Mutating an antibody Fv against an archaeal methyltransferase

The binder covers a patch of helices and loops on an archaeal methylated-DNA--[protein]-cysteine S-methyltransferase. This surface is rich in glutamate and aspartate, with a few basic residues and several prolines among them.

Target sequence: MNKYPGDNCNTMMDKSEVKTEEDIRRFLADRTEFEKDVYLATYRIPEGKVSTYGRIAKKIGRPNAYRAVGNTLHKNPLHPVVPCHRVVKNDGSFGGDEKRAAERRKQVEDEDVPISNGKVQLCDDILWPSDE

Starting Fv: VH: QLQLQESGPGLVKPSETLTLTCTVSGGSVSSSDYKWVWIRQPPGKGLEWIGHILLLVPTDYNPSLKSRVTVSVDTSKNQFSLKLNSVAATDTALYYCARRDSISSDSYRDIWGQGTLVTVSS VL: QSALTQPASVSGSPGQSITISCTGTSSDILLLLVVSWYQQHPGKAPELMIYKANKRPSGVSDRFSGSKSGNTASLTISGLQAEDEADYYCSSRDAELGYVFGGGTKLTVL

Predicted complex (target, then binder):
């Protein structure tokens, strides 16, 4: 793993120090630009809203990369500062195995997002980014 | 028994900064499943949410206060805090701290402090 | 238009049922799915009576019930008692404004 001089070469940040977008960029300096774009877009999802893997992919200029977005968020090292629990499937369901899905569903529901039959009740008022 | 106690000044001059602290006893502020909340109530008026901490980060603020308000958690002191900059007479209120349980819990409860009155006066 | 509107006051006699309404705009219909109701006696902190529109926390009497229809949530108190005299607030989450409270309803028991 090689980091070039003058750009985050001295920033071995502890996770607990990561609070801002700048901190996230420093902590993730050795990740690909695609991965950083995914985590930063996810960071911007407000509490009380959700996004989908496809919306995140579109937001970062890679509209066909929704599976890669999913894989990237699965490996998120910065939960909850990067709130990957706010990213759901197009039908409002939670991806991953049953335990992870249940945990994320609880976290989203605790943000007072409406959930019915295990799925987020998606509508324009809840979805981020706001389209169009 | 979990208890919350607000502390801070009772009187603050206009344009100064109000700092309030909520001390948690009988439980841990580090528990990430709870929402740690600041609410206020001007004398004779209704309740107004200020902001809160969820998953140990400040995640949401009342937009009318957002430019002046910061909430924070100090896990080493088992406290969470409110900082409100540039106070005016309209910030005079009874200030509460509260903990909200997970709303998916079968034994769901809110826990509130008793409130502390802050008066903004010259 | 994310404000929650409540009547300023309601009254009833002991033993009767009363209902307090909480109305949002039609654009806020999803917010009413997560409506909470608080009771506040004078000089006391608010106490949660209903959450998620119709659920009671442990220890809250089954005389208190919540419901919703369209853009209106309702708190119903059956078997009205003198101790129910208090201020009542609805609260919900607006996607843009965060948490909002209604203006409150003073319940008088006659």
């Amino acid at each position: 793993m090689n980091k070039y001089p003058g750009d985050n070469c001295n920033t071995m940040m502890d996770k607990s120090e990561v609070k801002t977008e700048e901190d996230i960029r420093r902590f993730l300096a050795d990740r690909t630009e695609f991965e950083k774009d995914v985590y930063l877009a996810t960071y911007r999802i407000p509490e009380g809203k959700v996004s989908t893997y496809g919306r995140i992919a579109k937001k970062i200029g890679r509209p066909n990369a929704y599976r890669a977005v999913g894989n990237t968020l699965h490996k998120n090292p910065l939960h909850p500062v990067v709130p990957c629990h706010r990213v759901v499937k197009n039908d409002g369901s939670f991806g991953g195995d049953e335990k992870r899905a249940a945990e994320r569903r609880k976290q989203v529901e605790d943000e007072d997002v409406p959930i019915s039959n295990g799925k987020v009740q998606l509508c324009d008022d809840i979805l981020w980014p706001s389209d169009e | 028994q979990l208890q919350l106690q607000e502390s801070g000044p009772g009187l603050v001059k206009p344009s100064e900064t109000l700092t309030l602290t909520c001390t948690v006893s009988g439980g841990s502020v580090s528990s990430s499943d709870y929402k740690w909340v600041w609410i206020r109530q001007p004398p004779g008026k209704g309740l107004e949410w200020i902001g809160h901490i969820l998953l140990l980060v400040p995640t949401d603020y009342n937009p009318s206060l957002k430019s002046r308000v910061t909430v924070s958690v100090d896990t080493s002191k088992n406290q969470f805090s409110l900082k409100l900059n540039s106070v005016a007479a309209t910030d005079t209120a009874l200030y509460y701290c509260a903990r909200r349980d997970s709303i998916s819990s079968d034994s769901y409860r809110d826990i509130w402090g008793q409130g502390t009155l802050v008066t903004v006066s010259s | 238009q994310s404000a929650l509107t409540q009547p300023a006051s309601v009254s009833g006699s002991p033993g009767q049922s009363i209902t307090i309404s909480c109305t949002g705009t039609s654009s806020d219909i999803l917010l009413l799915l997560v409506v909470s109701w608080y009771q506040q006696h004078p000089g006391k902190a608010p106490e949660l009576m209903i959450y998620k529109a119709n659920k009671r926390p442990s220890g809250v009497s089954d005389r208190f019930s919540g419901s919703k229809s369209g853009n209106t949530a309702s708190l119903t108190i059956s078997g009205l008692q003198a101790e129910d005299e208090a201020d009542y607030y609805c609260s919900s989450r607006d996607a843009e404004l965060g948490y909002v409270f209604g203006g409150g309803t003073k319940l008088t028991v006659l």

All structures and effects on binding described here are computed rather than measured. Numbering is sequential along each chain. Binder residues are marked VH or VL, and unmarked residues belong to the target. Each round mutates the current lead, initially the starting Fv, and is compared with it.

Round 1. What does VH P58→H do, given that this CDR-H2 proline makes no lasting contact with the target? Predicted affinity decreases sharply, and the starting Fv remains the current lead. The variant has no reliable bound structure, so contacts cannot explain the loss.

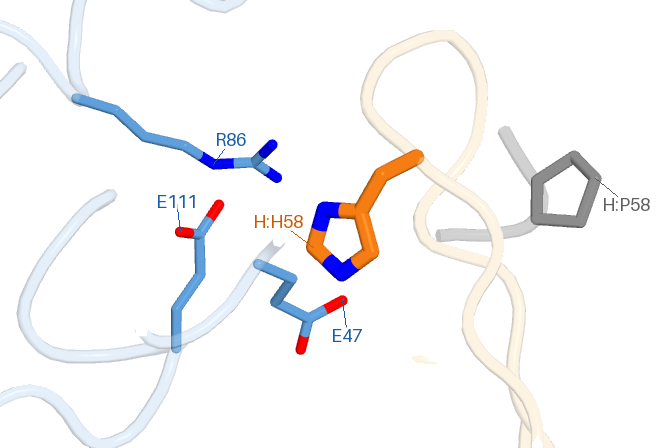
VH P58→H is overlaid on the earlier design's pose near E47, R86 and E111, with the old side chain gray, the new one orange and target residues blue. Dashes in these pictures mark polar contacts in a single prediction; the text counts only contacts that most of the models share.

Round 2. VH L54, also in CDR-H2, rests against E111, so how does VH L54→D fare? A large decrease in predicted affinity rules it out. Its binding geometry is uncertain, but a carboxylate would probably be repelled by E111 and its acidic neighbors, besides giving up the leucine's packing.

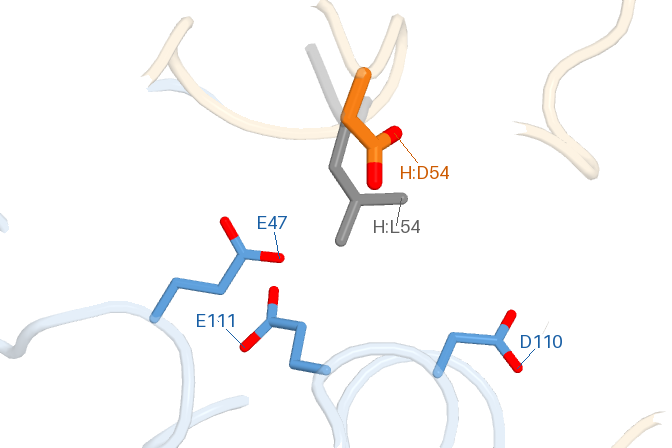
VH L54→D is shown with target E47, D110 and E111.

Round 3. What if VH L54→Y replaces the same leucine beside E111? Predicted affinity increases, and this variant becomes the current lead. The tyrosine lies against both D110 and E111. Its broad ring likely covers more of the acidic helix without bringing a negative charge.

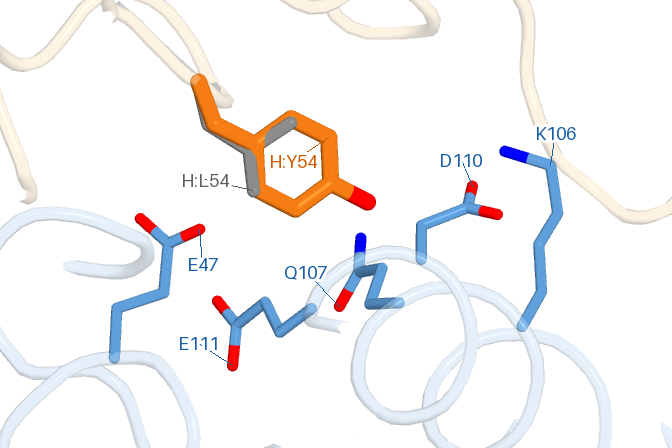
VH L54→Y appears among target E47, K106, Q107, D110 and E111.

Round 4. What comes of VH P58→H/VL D28→N, where the proline has no stable partner and the CDR-L1 aspartate presses against the like-charged D125? The pair increases predicted affinity and is carried forward. VH H58 hydrogen-bonds to the P80 backbone and nestles against P80, V81 and P83, while VL N28 only grazes D125. VH V57 gains contact with V81, and VH T59 loses its hydrogen bond to E47. New packing and reduced repulsion may both contribute. Given round 1, the histidine's effect seems to depend on VH Y54, VL N28 or both.

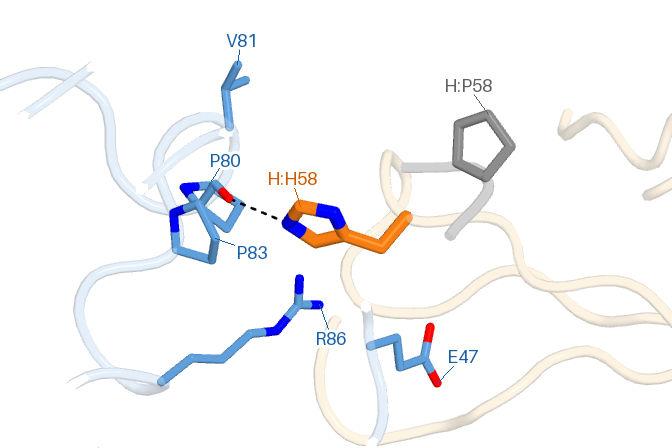
VH P58→H is shown with target E47, P80, V81, P83 and R86.

Round 5. In the current lead, VL V34 of CDR-L1 just brushes D112, so what does VL V34→I do? Predicted affinity is essentially unchanged, and the valine stays. Isoleucine meets D112 more fully, and VH Y54 gains a hydrogen bond to D110, but these contacts bring no clear benefit.

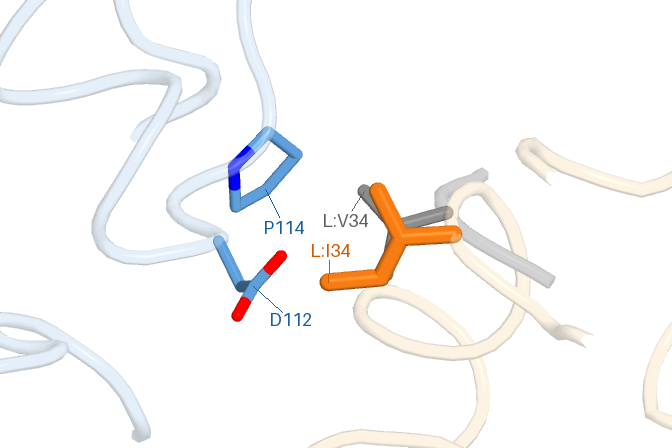
VL V34→I is drawn beside target D112 and P114.

Round 6. How does VH H52→R/L55→Y fare in CDR-H2, where the histidine touches and hydrogen-bonds to E47 and the leucine leans on P80? Predicted affinity decreases steeply, and neither mutation is kept. No dependable binding arrangement emerges. Arginine might seem suited to an acidic surface, but either larger side chain could crowd the interface, and their effects cannot be separated.

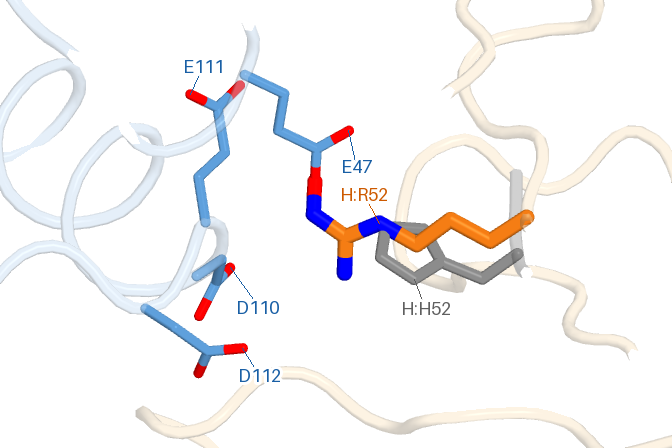
VH H52→R is shown with target E47, D110, E111 and D112.

Round 7. What happens when VH H52→S alone replaces the histidine bonded to E47? Predicted affinity increases, so serine joins the current lead. It has no persistent target contact itself. However, VH Y54 now reaches Q107 and hydrogen-bonds to D110, and VH R100 bonds to the D110 backbone. A smaller residue may let its neighbors settle against the helix, outweighing the lost bond.

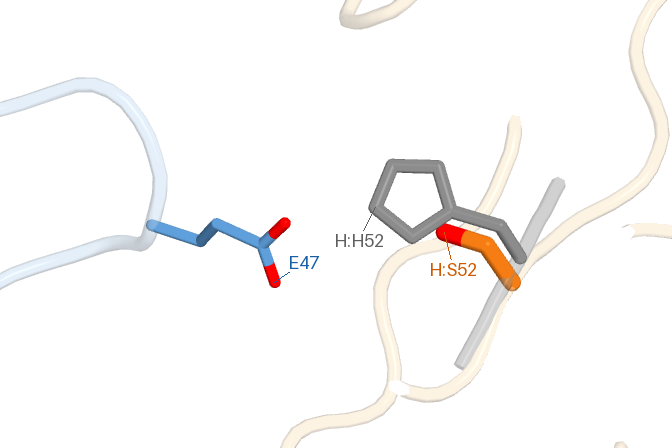
VH H52→S appears next to target E47.

Round 8. VL Y99 in CDR-L3 lies against D112 and hydrogen-bonds to it, so what follows from VL Y99→D? The result is a large decrease in predicted affinity, and the tyrosine is retained. The variant cannot be placed on the target with confidence. Aspartate removes the ring and probably sets one negative charge against another.

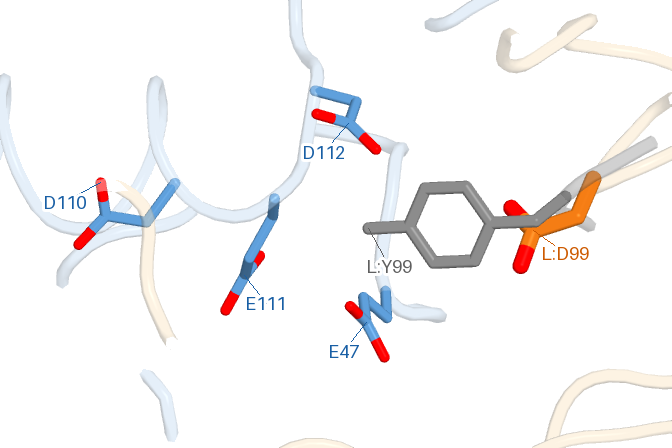
VL Y99→D is shown with target E47, D110, E111 and D112.

Round 9. What is the effect of VH D110→V/VL E96→K, when the binder's CDR-H3 aspartate has no regular target contact and its CDR-L3 glutamate forms a salt bridge with K49? Predicted affinity increases, and both mutations are kept. Neither new residue holds a contact with the target, and the salt bridge is gone, so contacts do not explain the gain. One possibility is that a more positive binder suits this acidic surface.

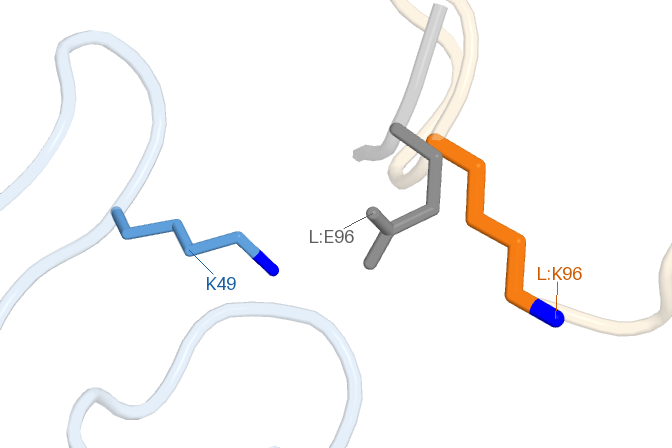
VL E96→K is drawn with target K49.

Round 10. VH K35 in CDR-H1 forms salt bridges with E47 and D112 and bonds to the D110 backbone, while VH S104 in CDR-H3 skims K106, E109 and D110. What does VH K35→I/S104→Q do? It greatly decreases predicted affinity, and the current lead stands. No trustworthy bound structure results. Losing the lysine's charge pairing is the likelier cause, although the glutamine may share responsibility.

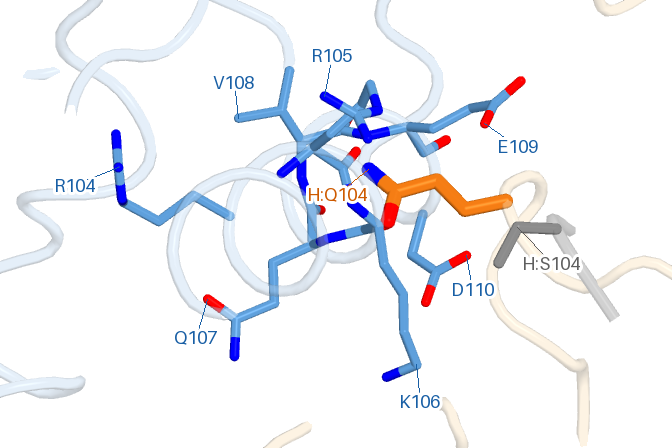
VH S104→Q is overlaid on the earlier design's pose beside target residues R104 through D110.

Round 11. VH D33 in CDR-H1 pairs with K106, and VH R100 in CDR-H3 pairs with D112 while bonding to the D110 backbone. How does VH D33→W/R100→H compare? Predicted affinity decreases by a wide margin, and the pair is dropped. The binding geometry is unresolved. Neither tryptophan nor a mostly neutral histidine is likely to preserve those salt bridges, which may account for the loss.

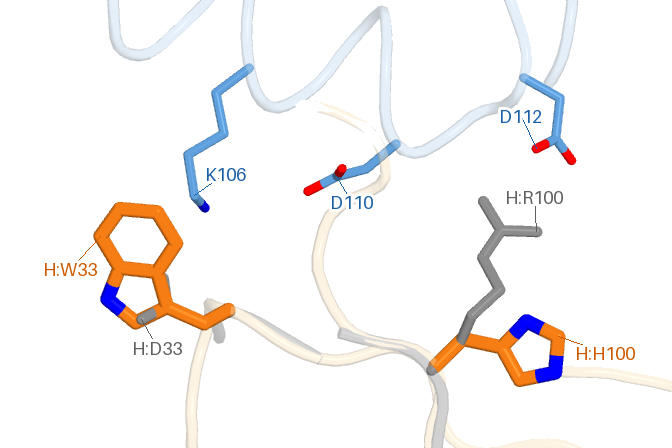
VH D33→W/R100→H is overlaid on the earlier design's pose with target K106, D110 and D112.

Round 12. With VH L55 now resting on both P80 and Q107, what does VH L55→N do? Predicted affinity decreases markedly, so the leucine stays. Where the variant would sit is uncertain, but a polar amide is probably a poor substitute for leucine against the nonpolar proline ring.

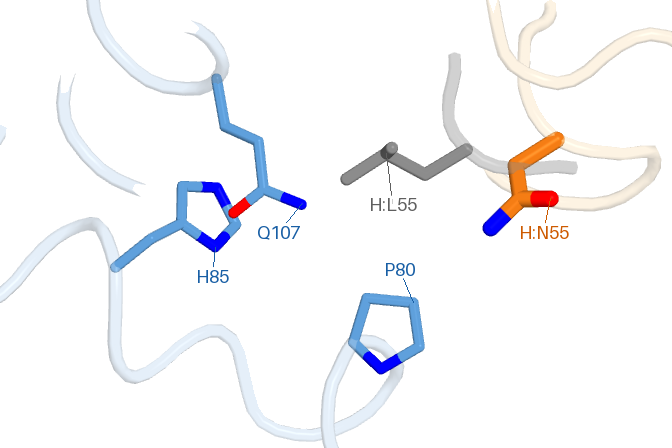
VH L55→N is shown with target P80, H85 and Q107.

Round 13. VH S102 in CDR-H3 hydrogen-bonds to target D110, so how does VH S102→R fare? There is a steep decrease in predicted affinity, and the serine is kept. Arginine lies against D110 without forming a salt bridge. Hydrogen bonds appear from VH S104 to D110 and from VL Y99 to D112, but VH D33 loses its bridge to K106, and VH Y54 loses its Q107 contact and D110 hydrogen bond. The long side chain seems to displace useful neighbors despite its complementary charge.

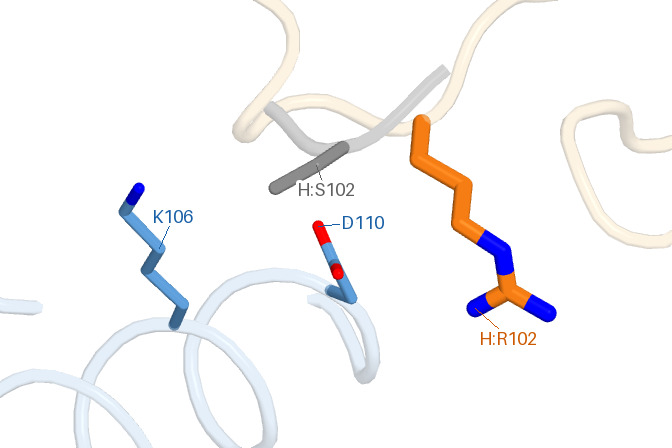
VH S102→R appears with target K106 and D110.

Round 14. What if VH L55→V replaces the leucine that spans P80 and Q107? Predicted affinity decreases greatly, leaving the current lead in place. Valine touches P80 but not Q107. VH V57 picks up K19, yet VH K35 loses its bridge to D112, and VH Y54 loses its Q107 contact and D110 hydrogen bond. Nonpolar character alone appears insufficient, suggesting that leucine's reach and shape matter.

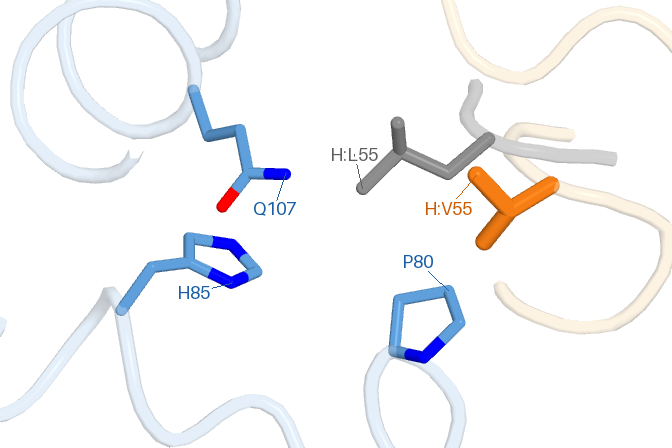
VH L55→V is drawn with target P80, H85 and Q107.

Round 15. What does VH D33→W/V57→W do, where the aspartate pairs with K106 and the CDR-H2 valine sits against P80 and V81? Predicted affinity decreases sharply, and neither mutation is adopted. VH W33 touches K106 without a salt bridge, VH W57 contacts K19 and V81 but not P80, and VH H58 loses V81. The lost charge pair, the added bulk or both could be responsible.

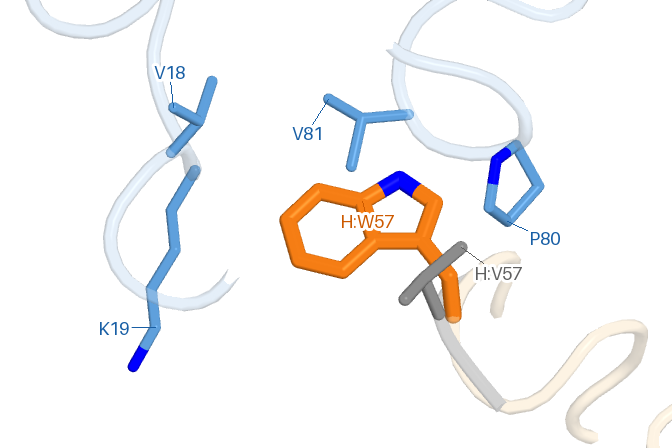
VH V57→W is shown with target V18, K19, P80 and V81.

The best design overall is the one from round 9, with a large increase in predicted affinity over the start and a confidently modelled interface. It carries VH H52→S/L54→Y/P58→H/D110→V and VL D28→N/E96→K.

Final Fv: VH: QLQLQESGPGLVKPSETLTLTCTVSGGSVSSSDYKWVWIRQPPGKGLEWIGSIYLLVHTDYNPSLKSRVTVSVDTSKNQFSLKLNSVAATDTALYYCARRDSISSDSYRVIWGQGTLVTVSS VL: QSALTQPASVSGSPGQSITISCTGTSSNILLLLVVSWYQQHPGKAPELMIYKANKRPSGVSDRFSGSKSGNTASLTISGLQAEDEADYYCSSRDAKLGYVFGGGTKLTVL

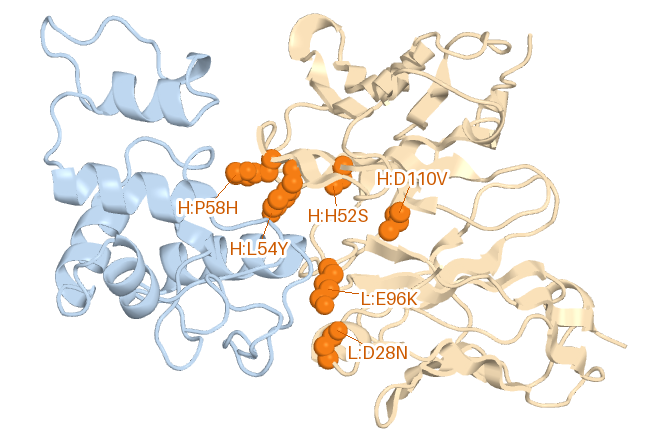
The whole final complex shows the target in pale blue and the binder in pale orange, with side chains that differ from the start as orange spheres.

Against the acidic center formed by E47 and E109 through D112, the predictions favor positive charges and hydrogen-bond donors that fit the available space. That means retaining VH K35 and VH R100, a small polar VH S102, and tyrosines at VH 54 and VL 99. VH D33 supplies the opposite charge for K106. VL K52 and VL R93 also form salt bridges, and VL L30 and VL L33 cover P114, although these four are untested.

Around P80, the predictions favor leucine at VH 55, supported by VH V57, while nearby VH 52 does best as a small serine. VH H58 is favored only alongside VH Y54 and VL N28, and VH V110 and VL K96 are supported only as a pair. The predictions argue against aspartate facing the acidic center, shorter side chains at VH 55, arginine at VH 102, and combinations that remove the salt bridges of VH D33, VH K35 or VH R100.